# A minibinder on the surface of a Roadblock/LAMTOR2 protein

The surface covered by this 70-residue minibinder ran from the target's N-terminal loop across strands and neighbouring loops to an acidic stretch of helix. The target was a Roadblock/LAMTOR2 domain-containing protein from a Candidatus Lokiarchaeota archaeon, and the binder met it with two helices.

Target sequence: MSFDFRKIEQLLKDLASQTTGIQASALVSDLGLPIVSALPFKADEEIIAAMTAAIHNVSARSVVELKRGDLKQVLIEGEDGYLILKGAGQFVLSILADKSANLGMVFLVINKVATQIKNMK

Starting binder sequence: DDEDLSEEEKHRISKGEMFLEVIKKEANENVLTAEEKENIMEHFRKKLKKWGVSPKSQRKLEKKAKYILQ

Computed backbone of the complex, before any changes:
């Protein structure tokens, strides 16, 4: 598979259409720059990207410092839904899901898509 | 002109320069085909327009990207 931002955009759109509860997704640089996003409406892309990078960076450092190995993923549960993060090469894949989401399915899908992005060449 | 740029335009240019760092990493880690380079440039132009970068600043940023990808 060739590296292609159009294909990444389609992968992110497919997440929401094919997985119950996924509301938004973004691919973010390690510095918080939104590279590709699939946002449903007036979601604030810049805020999502900045929070994704900040949380991922602290989380990645935390597991190393606490001797838990390398970071696999992050789950943050709020009262109205979830934020799920996973590294994908130089990027971080970020998913917003509502409470109707099946978290097992969300973890499988984020892992699959992150791997596809990481292996894209 | 760079010296007369608003704080908003400086912020927009900064995002463009951050994207240039992403492009550098991709080019350093991969051998990119001509098609992949054009896809990167197309996406970069799209993001610069979405962020509201002025046409003058956009041309400068695109020149830098082309240099990186040559």
């Amino acid at each position: 598979m060739s590296f292609d931002f159009r294909k990444i955009e389609q992968l992110l759109k497919d997440l929401a259409s094919q997985t119950t509860g996924i509301q938004a997704s973004a691919l973010v640089s390690d510095l918080g720059l939104p590279i590709v996003s699939a946002l449903p409406f007036k979601a604030d892309e810049e805020i999502i990207a900045a929070m994704t990078a900040a949380i991922h960076n602290v989380s990645a450092r935390s597991v190393v410092e606490l001797k838990r190995g390398d970071l696999k993923q992050v789950l943050i549960e709020g009262e109205d839904g979830y934020l799920i993060l996973k590294g994908a090469g130089q990027f971080v894949l970020s998913i917003l899901a509502d409470k109707s989401a099946n978290l097992g399915m969300v973890f499988l899908v984020i892992n699959k898509v992150a791997t596809q992005i990481k292996n894209m060449k | 002109d760079d010296e007369d740029l608003s704080e908003e335009e400086k912020h927009r240019i900064s995002k463009g320069e951050m994207f240039l760092e992403v492009i550098k990493k991709e080019a350093n880690e991969n051998v990119l085909t001509a098609e992949e380079k054009e896809n990167i440039m197309e996406h970069f132009r799209k993001k610069l327009k979405k962020w509201g970068v002025s046409p003058k600043s956009q041309r400068k940023l695109e020149k830098k990207a082309k240099y990186i990808l040559q």

However plausible, all structures and binding effects here were computed, not measured. Each trial made replacements in the working design, the best binder up to that point, and was judged against it.

## The charged rim and the Ile35 strand

Trial 1 combined H11M and N39D. Binder His11 had hydrogen-bonded to target Glu46, and binder Asn39 to target Asp4 and the Phe5 backbone. The pair was predicted to impair binding. Met11 found no lasting partner, while Asp39 formed a salt bridge with target Arg6 but lay close to Asp4. Repulsion between the aspartates may have outweighed the new bridge, although neither replacement was tested alone.

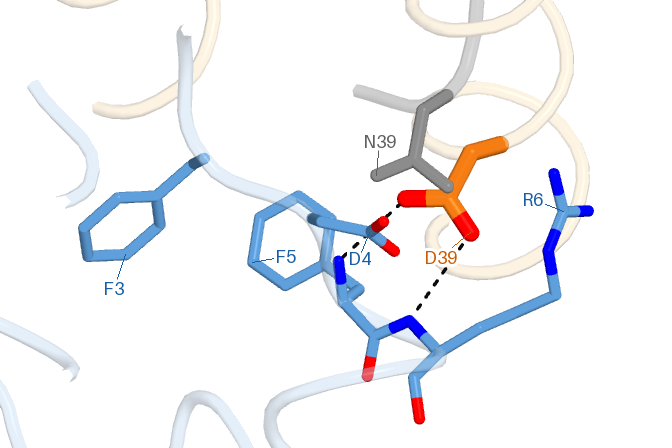
N39D beside target Asp4, Phe5 and Arg6, with the old side chain gray, the new one orange and target residues blue. In every panel, a dashed line is a polar contact in that particular model; a bond that most other predictions lack is treated as absent in the text.

Trial 2 made H43N and K47R in the second helix. Binder His43 had rested on target Phe5 and hydrogen-bonded to the Ile35 backbone, while binder Lys47 had engaged target Glu45 and the Pro34 backbone. The variant was far inferior by the score. It could not be placed reliably on the target, so the loss of the histidine ring's packing was only a possible cause.

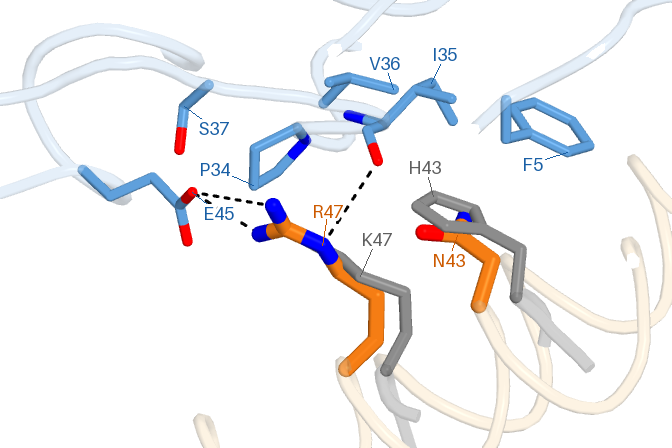
H43N and K47R near target Phe5, Pro34, Ile35 and Glu45.

## Around Leu33, Phe5 and Gln90

Trial 3 paired E26D with W51G. Binder Glu26 had hydrogen-bonded to target Gln90, and binder Trp51 had leaned on target Leu33. Together they were predicted to be strongly deleterious, and no dependable bound arrangement emerged. Aspartate has a shorter reach, and glycine both removes packing and tends to destabilize helices, so either could have contributed.

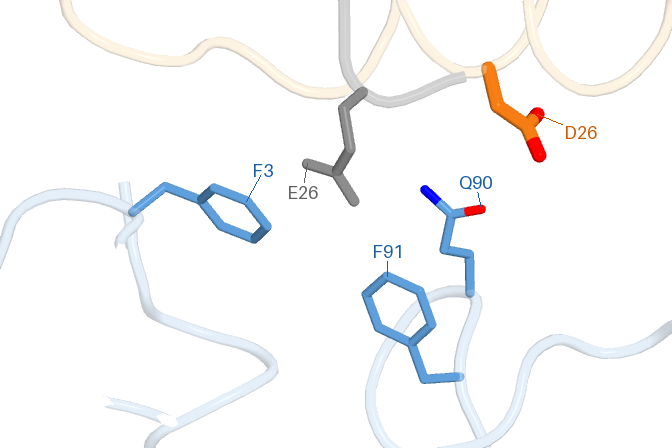
E26D, overlaid on the earlier design's pose, with target Phe3, Gln90 and Phe91.

In trial 4, F19D replaced a first-helix ring that had sat against target Phe5, Leu33 and Ile35. This was predicted to impair binding severely. The binder's position became uncertain, probably because a charged carboxylate is costly to bury among nonpolar side chains.

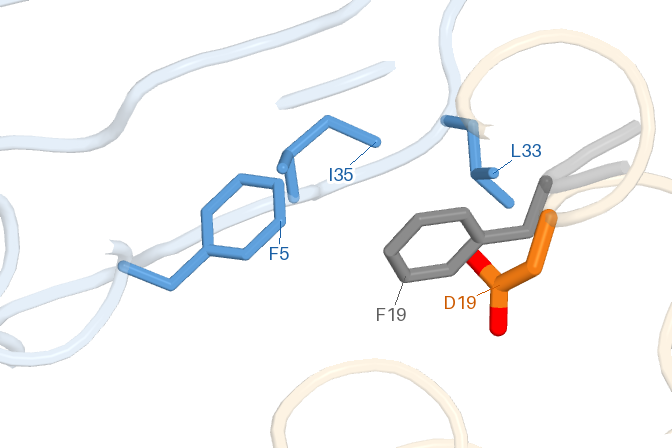
F19D, overlaid on the earlier design's pose, with target Phe5, Leu33 and Ile35.

Trial 5 joined M18R to K47R. Binder Met18 had touched target Leu31 and Leu33, and binder Lys47 target Pro34 and Glu45. The predicted effect was about neutral, and the starting design was kept. Arg18 still lay against Leu33 and hydrogen-bonded to the Leu31 backbone, while Arg47 reproduced the lysine's contacts. This apparent tolerance of arginine cast suspicion on H43N in trial 2.

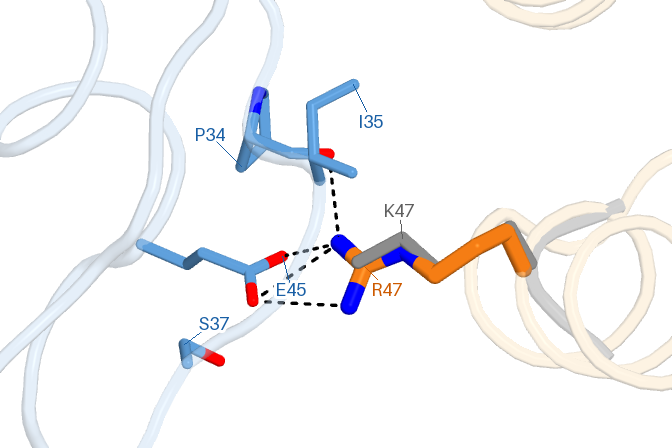
K47R beside target Pro34, Ile35, Ser37 and Glu45.

## The phenylalanines and the Glu45–Glu46 edge

Trial 6 introduced V22A and E36K. Binder Val22 had contacted target Phe91, and binder Glu36 had touched target Ser2 and hydrogen-bonded to the Phe3 backbone. By the score, the result was greatly inferior. No trustworthy complex was obtained, but alanine might have left a gap, and a lysine side chain cannot accept a hydrogen bond as glutamate does.

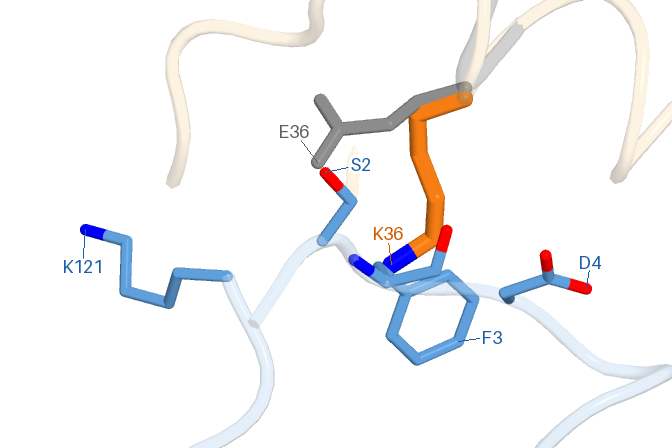
E36K, overlaid on the earlier design's pose, with target Ser2, Phe3, Asp4 and Lys121.

Trial 7 combined E26L and K47R, changing the binder residues that had bonded to target Gln90 and to target Pro34 and Glu45, respectively. The pair was predicted to improve binding greatly, and both entered the working design. Leu26 settled against target Phe3 and Phe5, and Arg47 kept the Glu45 bridge, although binder His11 lost its bond to Glu46. Covering the aromatic rings was a likely source of the gain, but E26L was never tested alone.

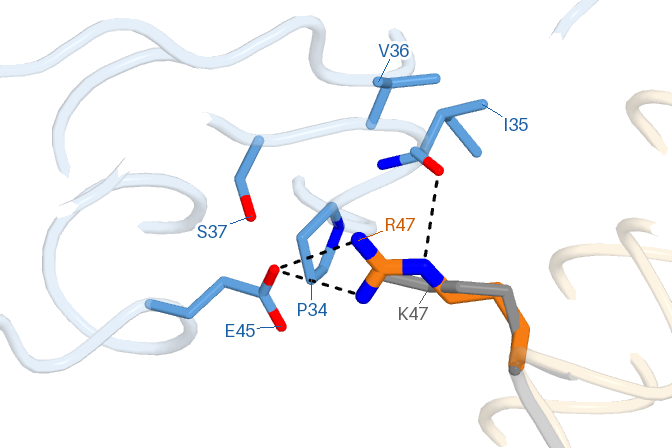
K47R with target Pro34, Ile35, Val36, Ser37 and Glu45.

Trial 8 made K15M, where the binder's lysine had lain along target Leu33 and formed a salt bridge with Glu46. It was predicted to be roughly neutral and was not retained. Met15 touched target Leu33, Pro34 and Glu46, and binder His11 regained its hydrogen bond, perhaps offsetting the lost charge pair.

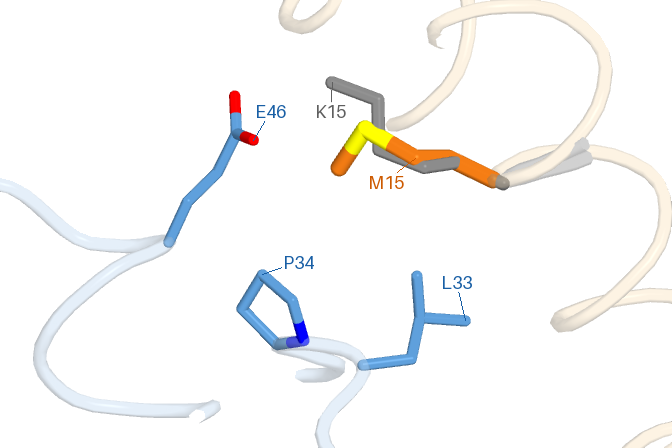
K15M near target Leu33, Pro34 and Glu46.

In trial 9, V22Y replaced the first-helix valine that had rested on target Phe91. The prediction was strongly deleterious. Tyr22 reached both Phe5 and Phe91 of the target, but binder Phe19 lost Phe5 and binder Lys25 lost a salt bridge to target Asp30. The larger ring seemingly disturbed its neighbours' fit.

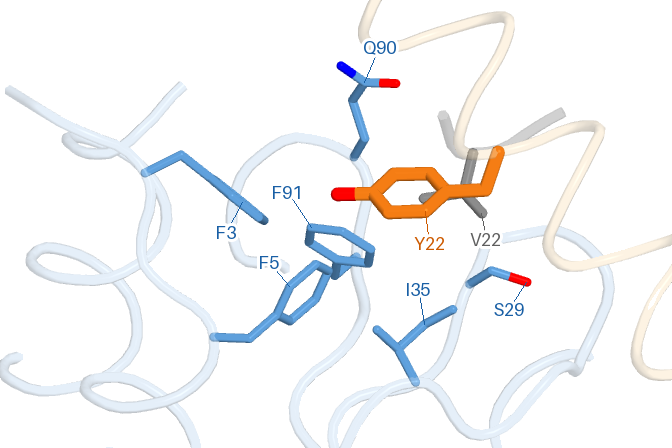
V22Y among target Phe3, Phe5, Ile35, Gln90 and Phe91.

## The N-terminal ends of both chains

Trial 10, D1N, changed the binder's first residue, which had no persistent target contact. The variant was about level by the score and was set aside. Asn1 also lacked a partner, which probably explained why removing the charge mattered so little.

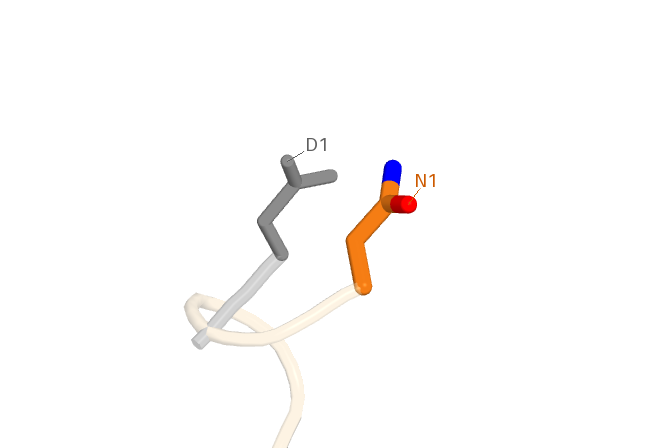
D1N, with the old binder overlaid on the new pose and no target residue near enough to draw.

Trial 11 brought together L26H and E42K. Binder Leu26 had covered target Phe3 and Phe5, and binder Glu42 had paired with target Arg6. A large impairment of binding was predicted. His26 kept only Phe3, Lys42 made no stable contact, and binder Glu36 and Asn39 lost hydrogen bonds to the target's N-terminal loop. Poorer nonpolar cover and the broken salt bridge were both plausible causes.

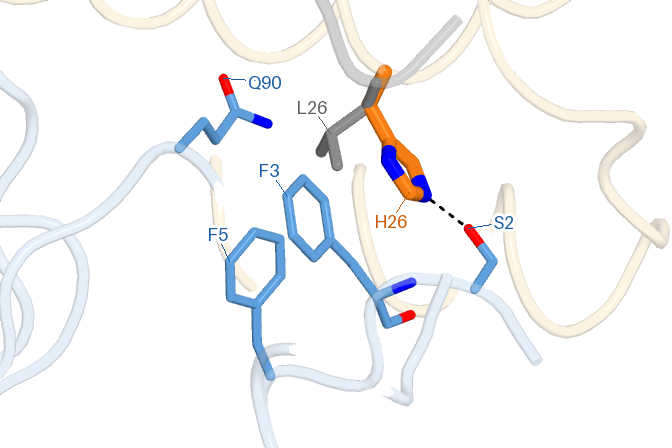
L26H beside target Ser2, Phe3, Phe5 and Gln90.

Trial 12 made E36S in the second helix, where glutamate had met target Ser2 and the Phe3 backbone. It was predicted to be beneficial and joined the working design. Ser36 preserved the Phe3 hydrogen bond, and the backbone of binder Val22 gained one to target Gln90, although binder Lys46 lost its bridge to target Glu9. A small, uncharged partner may have fitted the target's loop more comfortably.

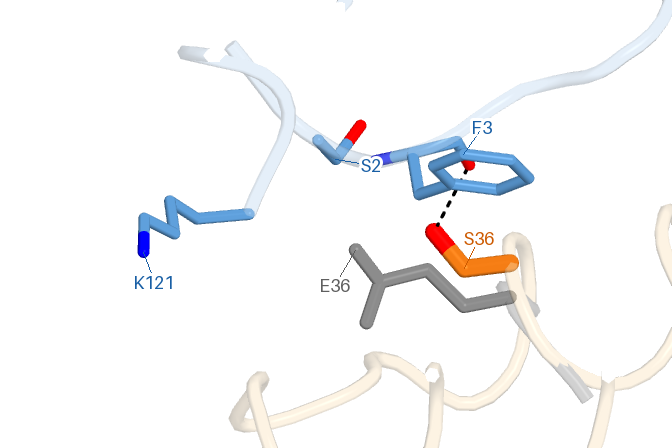
E36S near target Ser2, Phe3 and Lys121.

Trial 13 repeated D1N in the updated working design, whose Asp1 still had no regular contact. The predicted effect was again about neutral, and aspartate stayed. Asn1 presumably lay too far from the target to matter.

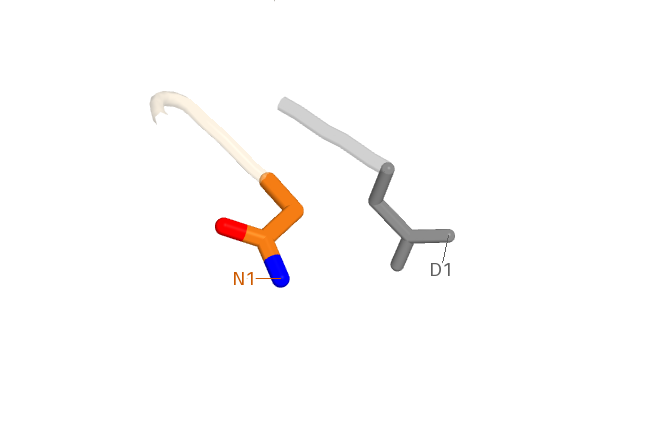
D1N, with no target residue close enough to be shown.

## From Leu33 across to Phe3

In trial 14, W51M replaced the second-helix tryptophan that had leaned on target Leu33. The variant was inferior by the score. Met51 did not hold that contact, and binder Arg47 lost a hydrogen bond it had by then made to the target's Ile35 backbone. A broad, rigid ring probably supported this end of the interface better than a flexible chain.

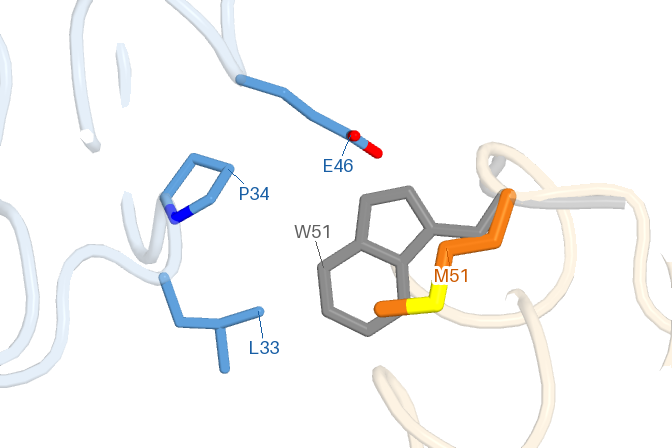
W51M beside target Leu33, Pro34 and Glu46.

Trial 15 coupled V22Y with R47L. Binder Val22 had contacted target Gln90 and Phe91, and binder Arg47 had bonded to target Glu45 and the Ile35 backbone. The combination was predicted to impair binding greatly. Tyr22 lay against Gln90 and Phe91 without the backbone hydrogen bond, and Leu47 only grazed target Pro34 and Ile35. V22Y had been strongly deleterious alone, so any separate cost of R47L remained unknown.

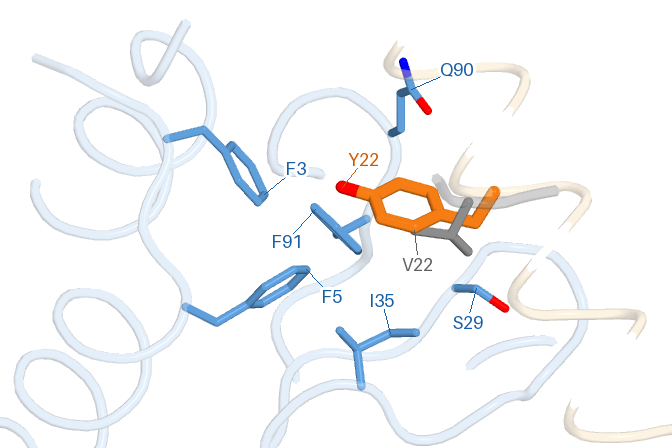
V22Y with target Phe3, Phe5, Gln90 and Phe91.

Trial 16 made L26D and V31D. Binder Leu26 had rested on target Phe3 and Phe5, while Val31, in a binder loop, had just brushed target Lys121. The score placed the variant far below the working design. Asp26 touched only target Ser2, and Asp31 had no lasting partner. Charge beside the aromatic rings was a likely liability, though V31D may also have contributed.

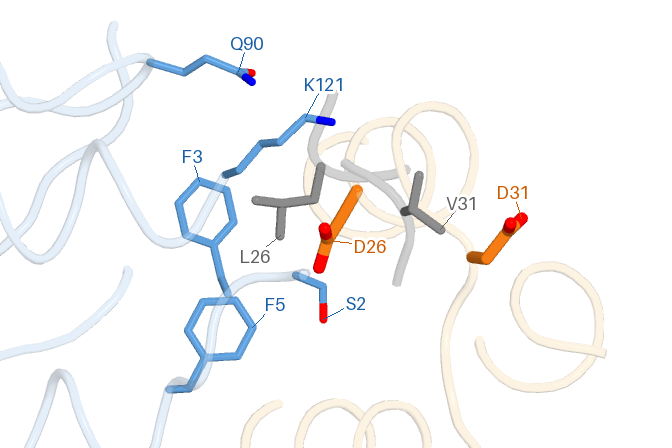
L26D and V31D near target Ser2, Phe3, Phe5 and Lys121.

## The interface as a whole

The best design came from trial 12. It carried E26L, E36S and K47R, was far superior to the start by the score, and had a confidently predicted interface.

Final binder sequence: DDEDLSEEEKHRISKGEMFLEVIKKLANENVLTAESKENIMEHFRKRLKKWGVSPKSQRKLEKKAKYILQ

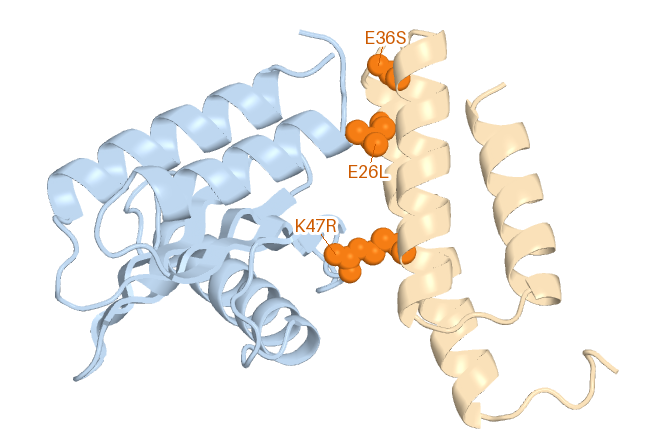
The final complex, with the target pale blue, the binder pale orange and the side chains from E26L, E36S and K47R as orange spheres.

The predictions favored a nonpolar face on the binder's first helix: Phe19 against target Phe5, Leu33 and Ile35, a compact Val22 against Phe91, and Leu26 over Phe3 and Phe5. On the second helix they favored a large aromatic at position 51 and a small hydrogen-bonding residue at 36. The best design also kept His43 against target Phe5 and Ile35, neutral Asn39 beside target Asp4, acidic Glu42 facing target Arg6 and basic Arg47 facing target Glu45, though these positions were changed only in paired replacements. Binder positions 1 and 15, and probably 18, tolerated the replacements made.

The predictions argued against aspartate at binder position 19, bulky tyrosine at 22 and methionine at 51. With less certainty, they also disfavored polar or charged side chains at 26, an acid at 39 and a reversed charge at 42.